# Replacements in an antibody Fv against pli1

The starting design is an antibody Fv that sits over a short helix and its neighbouring loops on pli1, an E3 SUMO-protein ligase from Schizosaccharomyces pombe. All structures and binding outcomes here are predictions, with no experimental measurements behind them.

Target sequence: YSRPFAPVVHSRIRFRKSPFYDILEQFNAPFVVPACVGTRNTISFSFHVTPPALSKLLNDPKQYRVYLFSTPSETIGFGNCLMEFPTPQMELRINNQVAHANYRRLKGKPGTTNPADITDLVSKYAGPPGNNVVIYYMNSTKSYSVVVCFVKVY

Starting design: VH: EVQLVESGGGLVQPGGSLRLSCAASGFTFSDYYIHWVRQAPGKGLEWVAYITPYSGYTRYADSVKGRFTISADTSKNTAYLQMNSLRAEDTAVYYCARWRYRAFDIWGQGTLVTVSS VL: DIQMTQSPSSLSASVGDRVTITCRASQSISSYVAWYQQKPGKAPKLLIYKASSLQSGVPSRFSGSRSGTDFTLTISSLQPEDFATYYCQQYDNLPYTFGQGTKVEIK

Numbering runs sequentially along each chain, without an antibody scheme. Binder residues are marked VH or VL; all others belong to the target.

At one end of the helix, target Pro51 meets VH Tyr33, VH His35, VH Tyr50 and VH Trp99, while Pro52 lies against VL Leu94 and VL Tyr96. Further along, CDR-H3 covers Ser55 and Leu58. CDR-H1 and CDR-H2 reach the loop running from Tyr125 to Pro129. Salt bridges join VH Arg59 to Glu25, VL Asp92 to Lys56 and VL Lys50 to Asp60. This design is the current lead as the comparisons begin.

## VH Arg100Ser/Arg102Asn

After VH Arg100Ser/Arg102Asn, the binder is predicted to hold the target about as tightly as the current lead, which stays in place.

VH Arg100 lies against Leu58 and Tyr125 and hydrogen-bonds to the Lys124 backbone, whereas the short serine makes no lasting contact. VH Asn102 adds a hydrogen bond to Asn59, but neighbouring residues lose bonds to Ser55 and Asn59. The gains and losses may cancel.

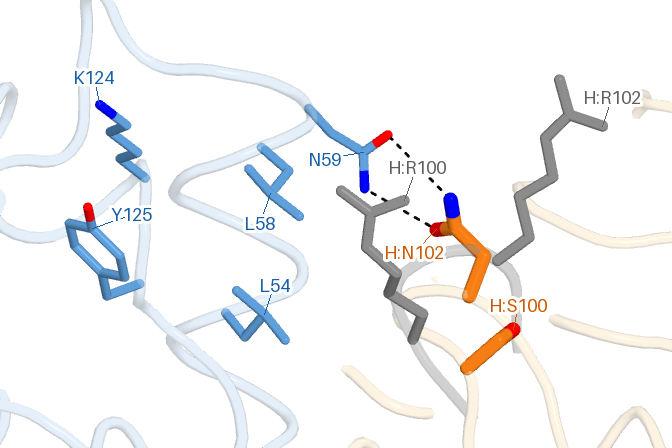
VH Arg100Ser/Arg102Asn near target Leu58, Asn59 and Tyr125, with old side chains gray, new ones orange and target residues blue. The close-ups each come from a single predicted structure, whose polar contacts are dashed; the text goes by what most predictions agree on, which may be fewer bonds.

## VH Tyr54Trp

VH Tyr54Trp is likely a wash for predicted binding and is not kept.

The tyrosine rests on Pro128, and the larger indole covers Pro129 too. Extra coverage of this loop apparently adds little.

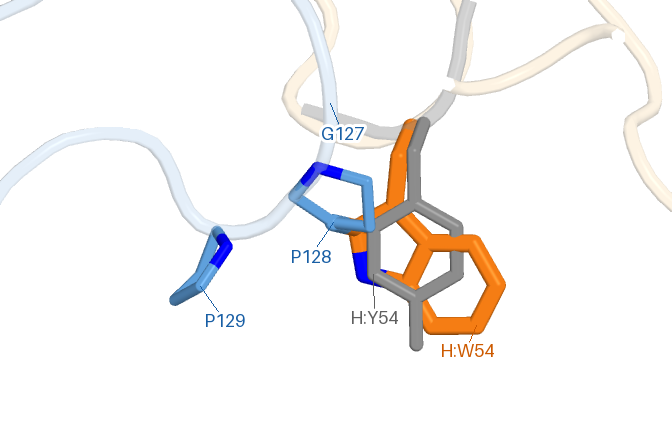
VH Tyr54Trp beside target Gly127, Pro128 and Pro129.

## VL Lys50Tyr/Tyr96Trp

The VL Lys50Tyr/Tyr96Trp mutant is predicted to perform better than the current lead, and takes its place.

VL Tyr50 stays against Asn59 and exchanges the Asp60 salt bridge for a hydrogen bond. VL Trp96 spans Pro51 and Pro52, where tyrosine reached only Pro52. Nearby, VH Tyr101 gains contact with Leu54, while VH His35 eases off Pro51. Aromatic faces pack well against proline rings, which could explain the gain, although neither replacement is tested alone.

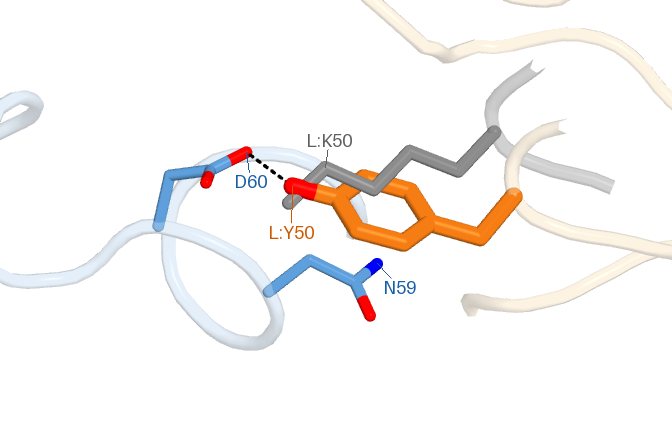
VL Lys50Tyr beside target Asn59 and Asp60.

## VH Tyr57Trp with VL Tyr50Lys/Trp96Tyr

Under VH Tyr57Trp and VL Tyr50Lys/Trp96Tyr, the predicted affinity moves downward, so the current lead stands.

VH Trp57 adds Ser46 to existing contacts with Phe47 and His48. The VL replacements restore the starting residues: the Asp60 salt bridge returns, but VL position 96 loses Pro51, and VH Tyr101 loses Leu54. Undoing the previous gain is a plausible cause, so the VH tryptophan cannot be judged separately.

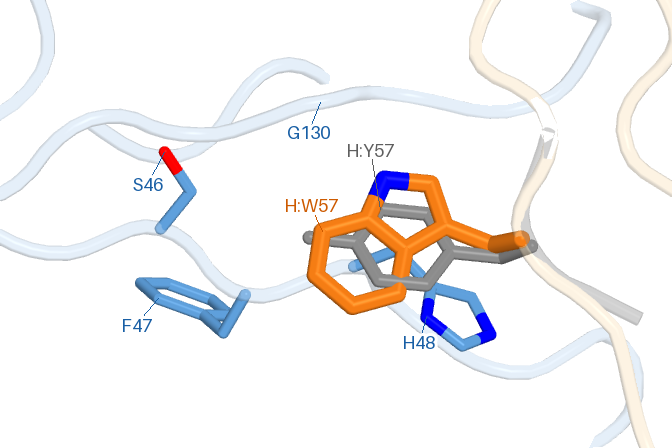
VH Tyr57Trp near target Ser46, Phe47 and His48.

## VH Ser30His/His35Met/Arg100Ile with VL Leu94Met

After VH Ser30His/His35Met/Arg100Ile and VL Leu94Met, the binder is expected to hold on far more loosely than the current lead. The mutant is dropped.

In the lead, VH Arg100 contacts Tyr125, VL Leu94 contacts Pro52, VH His35 grazes Pro51, and VH Ser30 has no stable partner. The mutant cannot be placed reliably on the target, so its contacts cannot explain the loss or single out a replacement.

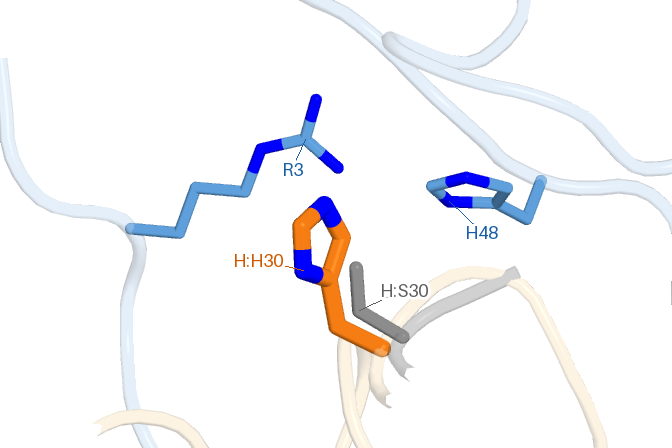
VH Ser30His near target Arg3 and His48, with the old binder laid onto the new pose.

## VH Arg100Ser/Arg102Asn with VL Tyr50Lys/Asn93Asp/Trp96Phe

Combining VH Arg100Ser/Arg102Asn with VL Tyr50Lys/Asn93Asp/Trp96Phe is likely a slight improvement in predicted binding. This mutant becomes the current lead.

The VH pair again gives up Tyr125 and gains a hydrogen bond to Asn59. VL Phe96 covers both prolines with a smaller ring than tryptophan. VL Lys50 keeps the Asn59 contact without tyrosine's bond to Asp60, and VL position 93 only brushes Pro52, before and after. The VH pair made no difference earlier, so the small gain may come from the VL replacements or from the combination.

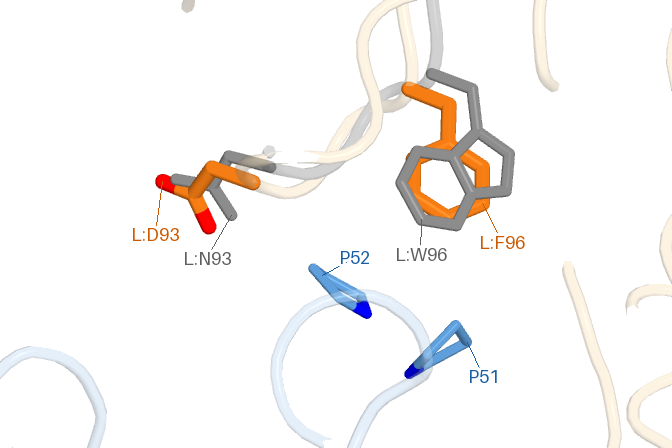
VL Asn93Asp/Trp96Phe beside target Pro51 and Pro52.

## VH Thr52Ser

Against the target, the VH Thr52Ser mutant is modelled to perform on par with the current lead, and threonine stays.

Threonine skims His48, while serine hydrogen-bonds to the Ala126 backbone. Nearby tyrosines gain packing with His48 but lose it with Phe47, Thr50 and Pro129, perhaps offsetting the new bond.

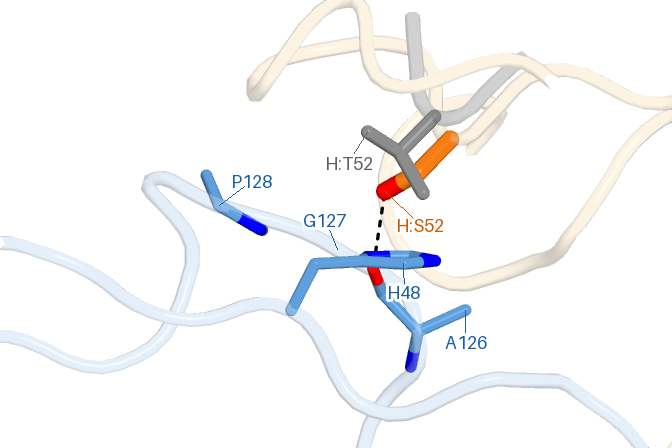
VH Thr52Ser near target His48, Ala126, Gly127 and Pro128.

## VL Ser28Asp/Ser31Asn

Under VL Ser28Asp/Ser31Asn, the computed affinity hardly moves, and the pair is not carried forward.

Neither position engages the target consistently, before or after. Distant VH residues gain backbone hydrogen bonds at Ala126 and Gly127, with no evident benefit.

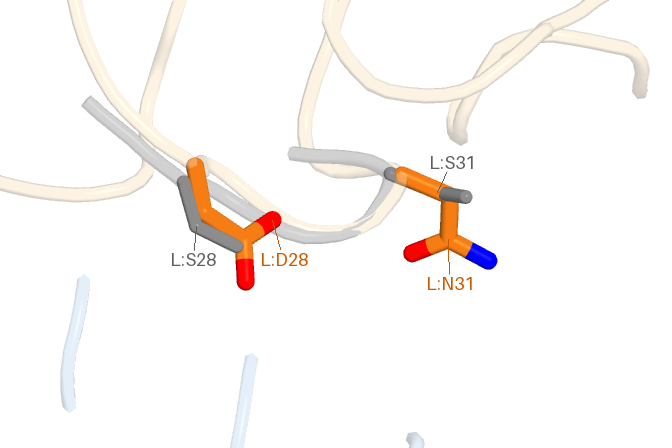
VL Ser28Asp/Ser31Asn, with no target residue close enough to draw.

## VH Tyr50Met

After VH Tyr50Met, the predicted grip is about as tight as that of the current lead, which keeps its tyrosine.

Methionine preserves the packing against Pro51 but loses the hydrogen bond to His48, which VH Ser55 picks up. This suggests that a flexible nonpolar side chain can stand in for the ring here.

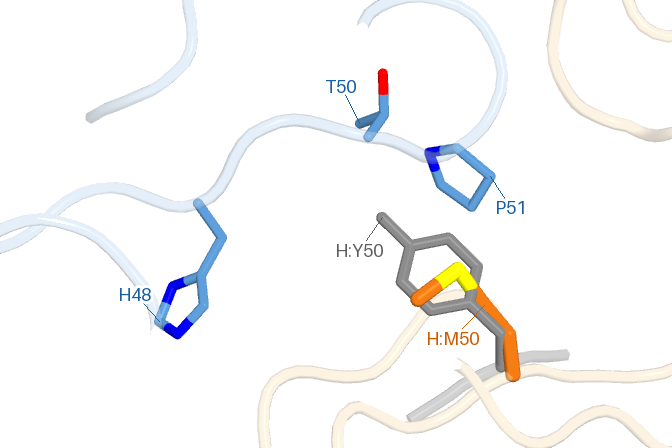
VH Tyr50Met beside target His48, Thr50 and Pro51.

## VH Ser55Thr with VL Ser30Asn/Lys50Arg

VH Ser55Thr with VL Ser30Asn/Lys50Arg is predicted to be an improvement, and this mutant becomes the current lead.

VL Arg50 lies against Asn59 as lysine did and adds a hydrogen bond to it. VL Asn30 comes within grazing distance of Asp60, Gln63 and Tyr64, where serine had no regular partner. VH position 55 leaves Pro129 for a light touch on His48. Meanwhile, VH Tyr54 reaches Gly130 and VH Tyr101 bonds to the Ala126 backbone. Several small adjustments may be adding up.

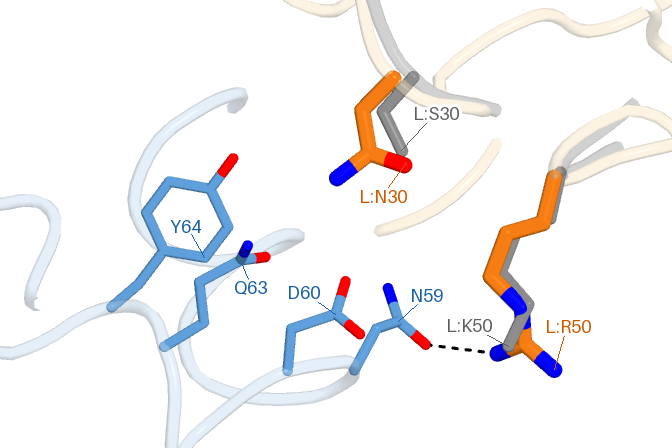
VL Ser30Asn/Lys50Arg near target Asn59, Asp60, Gln63 and Tyr64.

## VL Arg50Lys

The VL Arg50Lys mutant is expected to perform on par with the current lead, so arginine remains.

Lysine trades the Asn59 hydrogen bond for a salt bridge with Asp60, while still resting against Asn59. This single reversal suggests that the preceding gain does not depend on arginine, though it cannot separate VH Thr55 from VL Asn30.

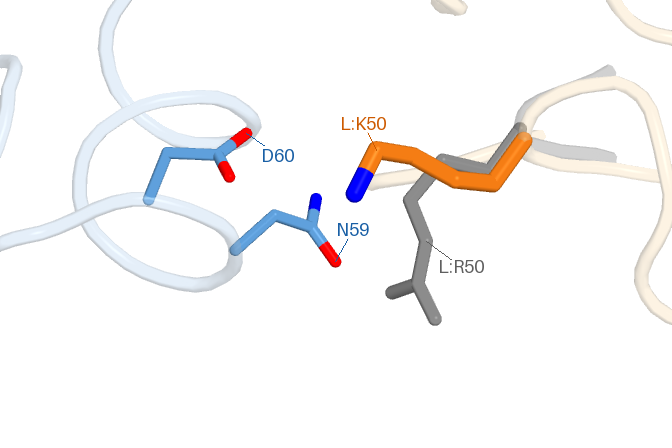
VL Arg50Lys beside target Asn59 and Asp60.

## VH Tyr32Ala with VL Asn30Tyr

Under VH Tyr32Ala and VL Asn30Tyr, the modelled affinity stays about level, and neither is adopted.

VH position 32 only brushes Ala126 with either side chain, so its ring seems to add little directly. VL Tyr30 replaces asparagine's faint contacts with a hydrogen bond to Lys152. CDR-H1 gains backbone bonds to Ala126 and Gly127, while VH Tyr54 and VH Tyr101 lose contacts on that loop, possibly an even exchange.

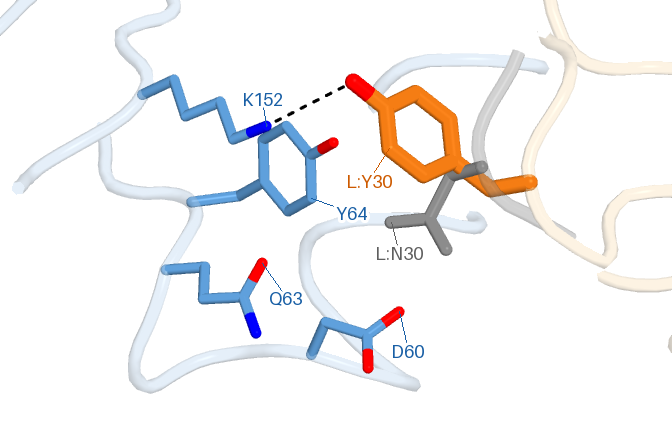
VL Asn30Tyr near target Asp60, Gln63, Tyr64 and Lys152.

## VL Ser28Asp/Arg50Lys

After VL Ser28Asp/Arg50Lys, the binder is predicted to hold on about as tightly as the current lead, which is retained.

VL Asp28, like the serine, finds no lasting partner. Lysine again swaps the Asn59 hydrogen bond for the Asp60 salt bridge, supporting the idea that the two arrangements are worth about the same.

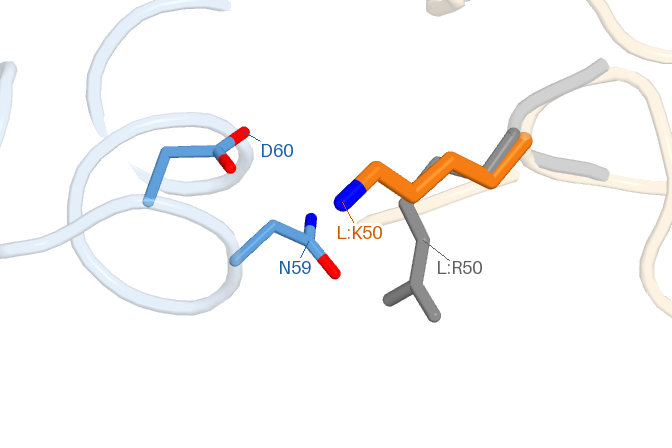
VL Arg50Lys with target Asn59 and Asp60.

## VL Ser31Asn

VL Ser31Asn is likely a wash for computed binding and is left out.

Neither side chain settles against the target. VH contacts increase around His48, and VH Tyr101 loses its bond to Ala126, with no apparent net effect.

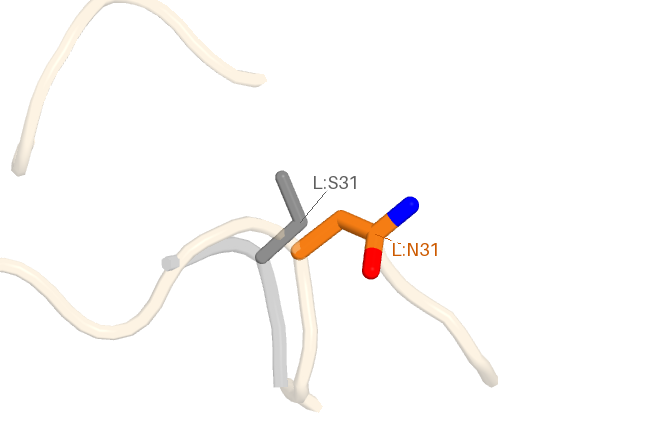
VL Ser31Asn, with no target residue near enough to show.

## The best design

The best design carries VH Ser55Thr/Arg100Ser/Arg102Asn and VL Ser30Asn/Lys50Arg/Asn93Asp/Tyr96Phe. It is predicted to bind far better than the starting design, and its interface is modelled with moderate confidence.

Final sequence: VH: EVQLVESGGGLVQPGGSLRLSCAASGFTFSDYYIHWVRQAPGKGLEWVAYITPYTGYTRYADSVKGRFTISADTSKNTAYLQMNSLRAEDTAVYYCARWSYNAFDIWGQGTLVTVSS VL: DIQMTQSPSSLSASVGDRVTITCRASQSINSYVAWYQQKPGKAPKLLIYRASSLQSGVPSRFSGSRSGTDFTLTISSLQPEDFATYYCQQYDDLPFTFGQGTKVEIK

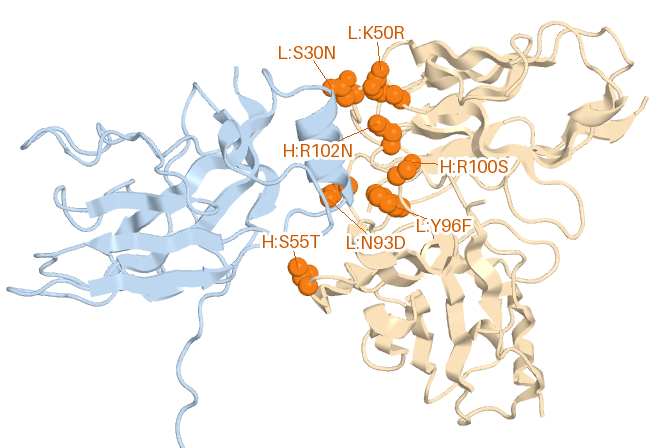
The final complex, with the target pale blue, the binder pale orange and side chains that differ from the start as orange spheres.

## What pli1 wants from a binder

The predictions favor a nonpolar, largely aromatic cradle for target Pro51 and Pro52, built from VH Tyr33, VH Tyr50, VH Trp99, VL Leu94 and VL position 96. Every improved design has tryptophan or phenylalanine at that last position, both able to span the two prolines, although their effect is never isolated. Methionine is tolerated at VH position 50.

Further along the helix, they favor polar partners: VL Asp92 for Lys56, VH Asn102 for Asn59 and VL Tyr32 for Asp60. Arginine and lysine serve about equally at VL position 50. Aromatic side chains hold the adjacent loop, with VH Tyr101 linking Leu54 and Leu58 to Ala126, and VH Tyr54 lying along Gly127 to Gly130. At the edge, VH Arg59 pairs with Glu25. Several of these residues are never varied, so their roles rest on modelled contacts alone.

The predictions offer little for enlarging VH Tyr54 or altering VL positions 28 and 31, and an added hydrogen bond often brings no net gain. They disfavor returning to VL Lys50 and VL Tyr96 alongside VH Trp57, and weigh most heavily against combining VH Ser30His/His35Met/Arg100Ile with VL Leu94Met. Both sets alter residues around the two prolines, which suggests changing that region one residue at a time.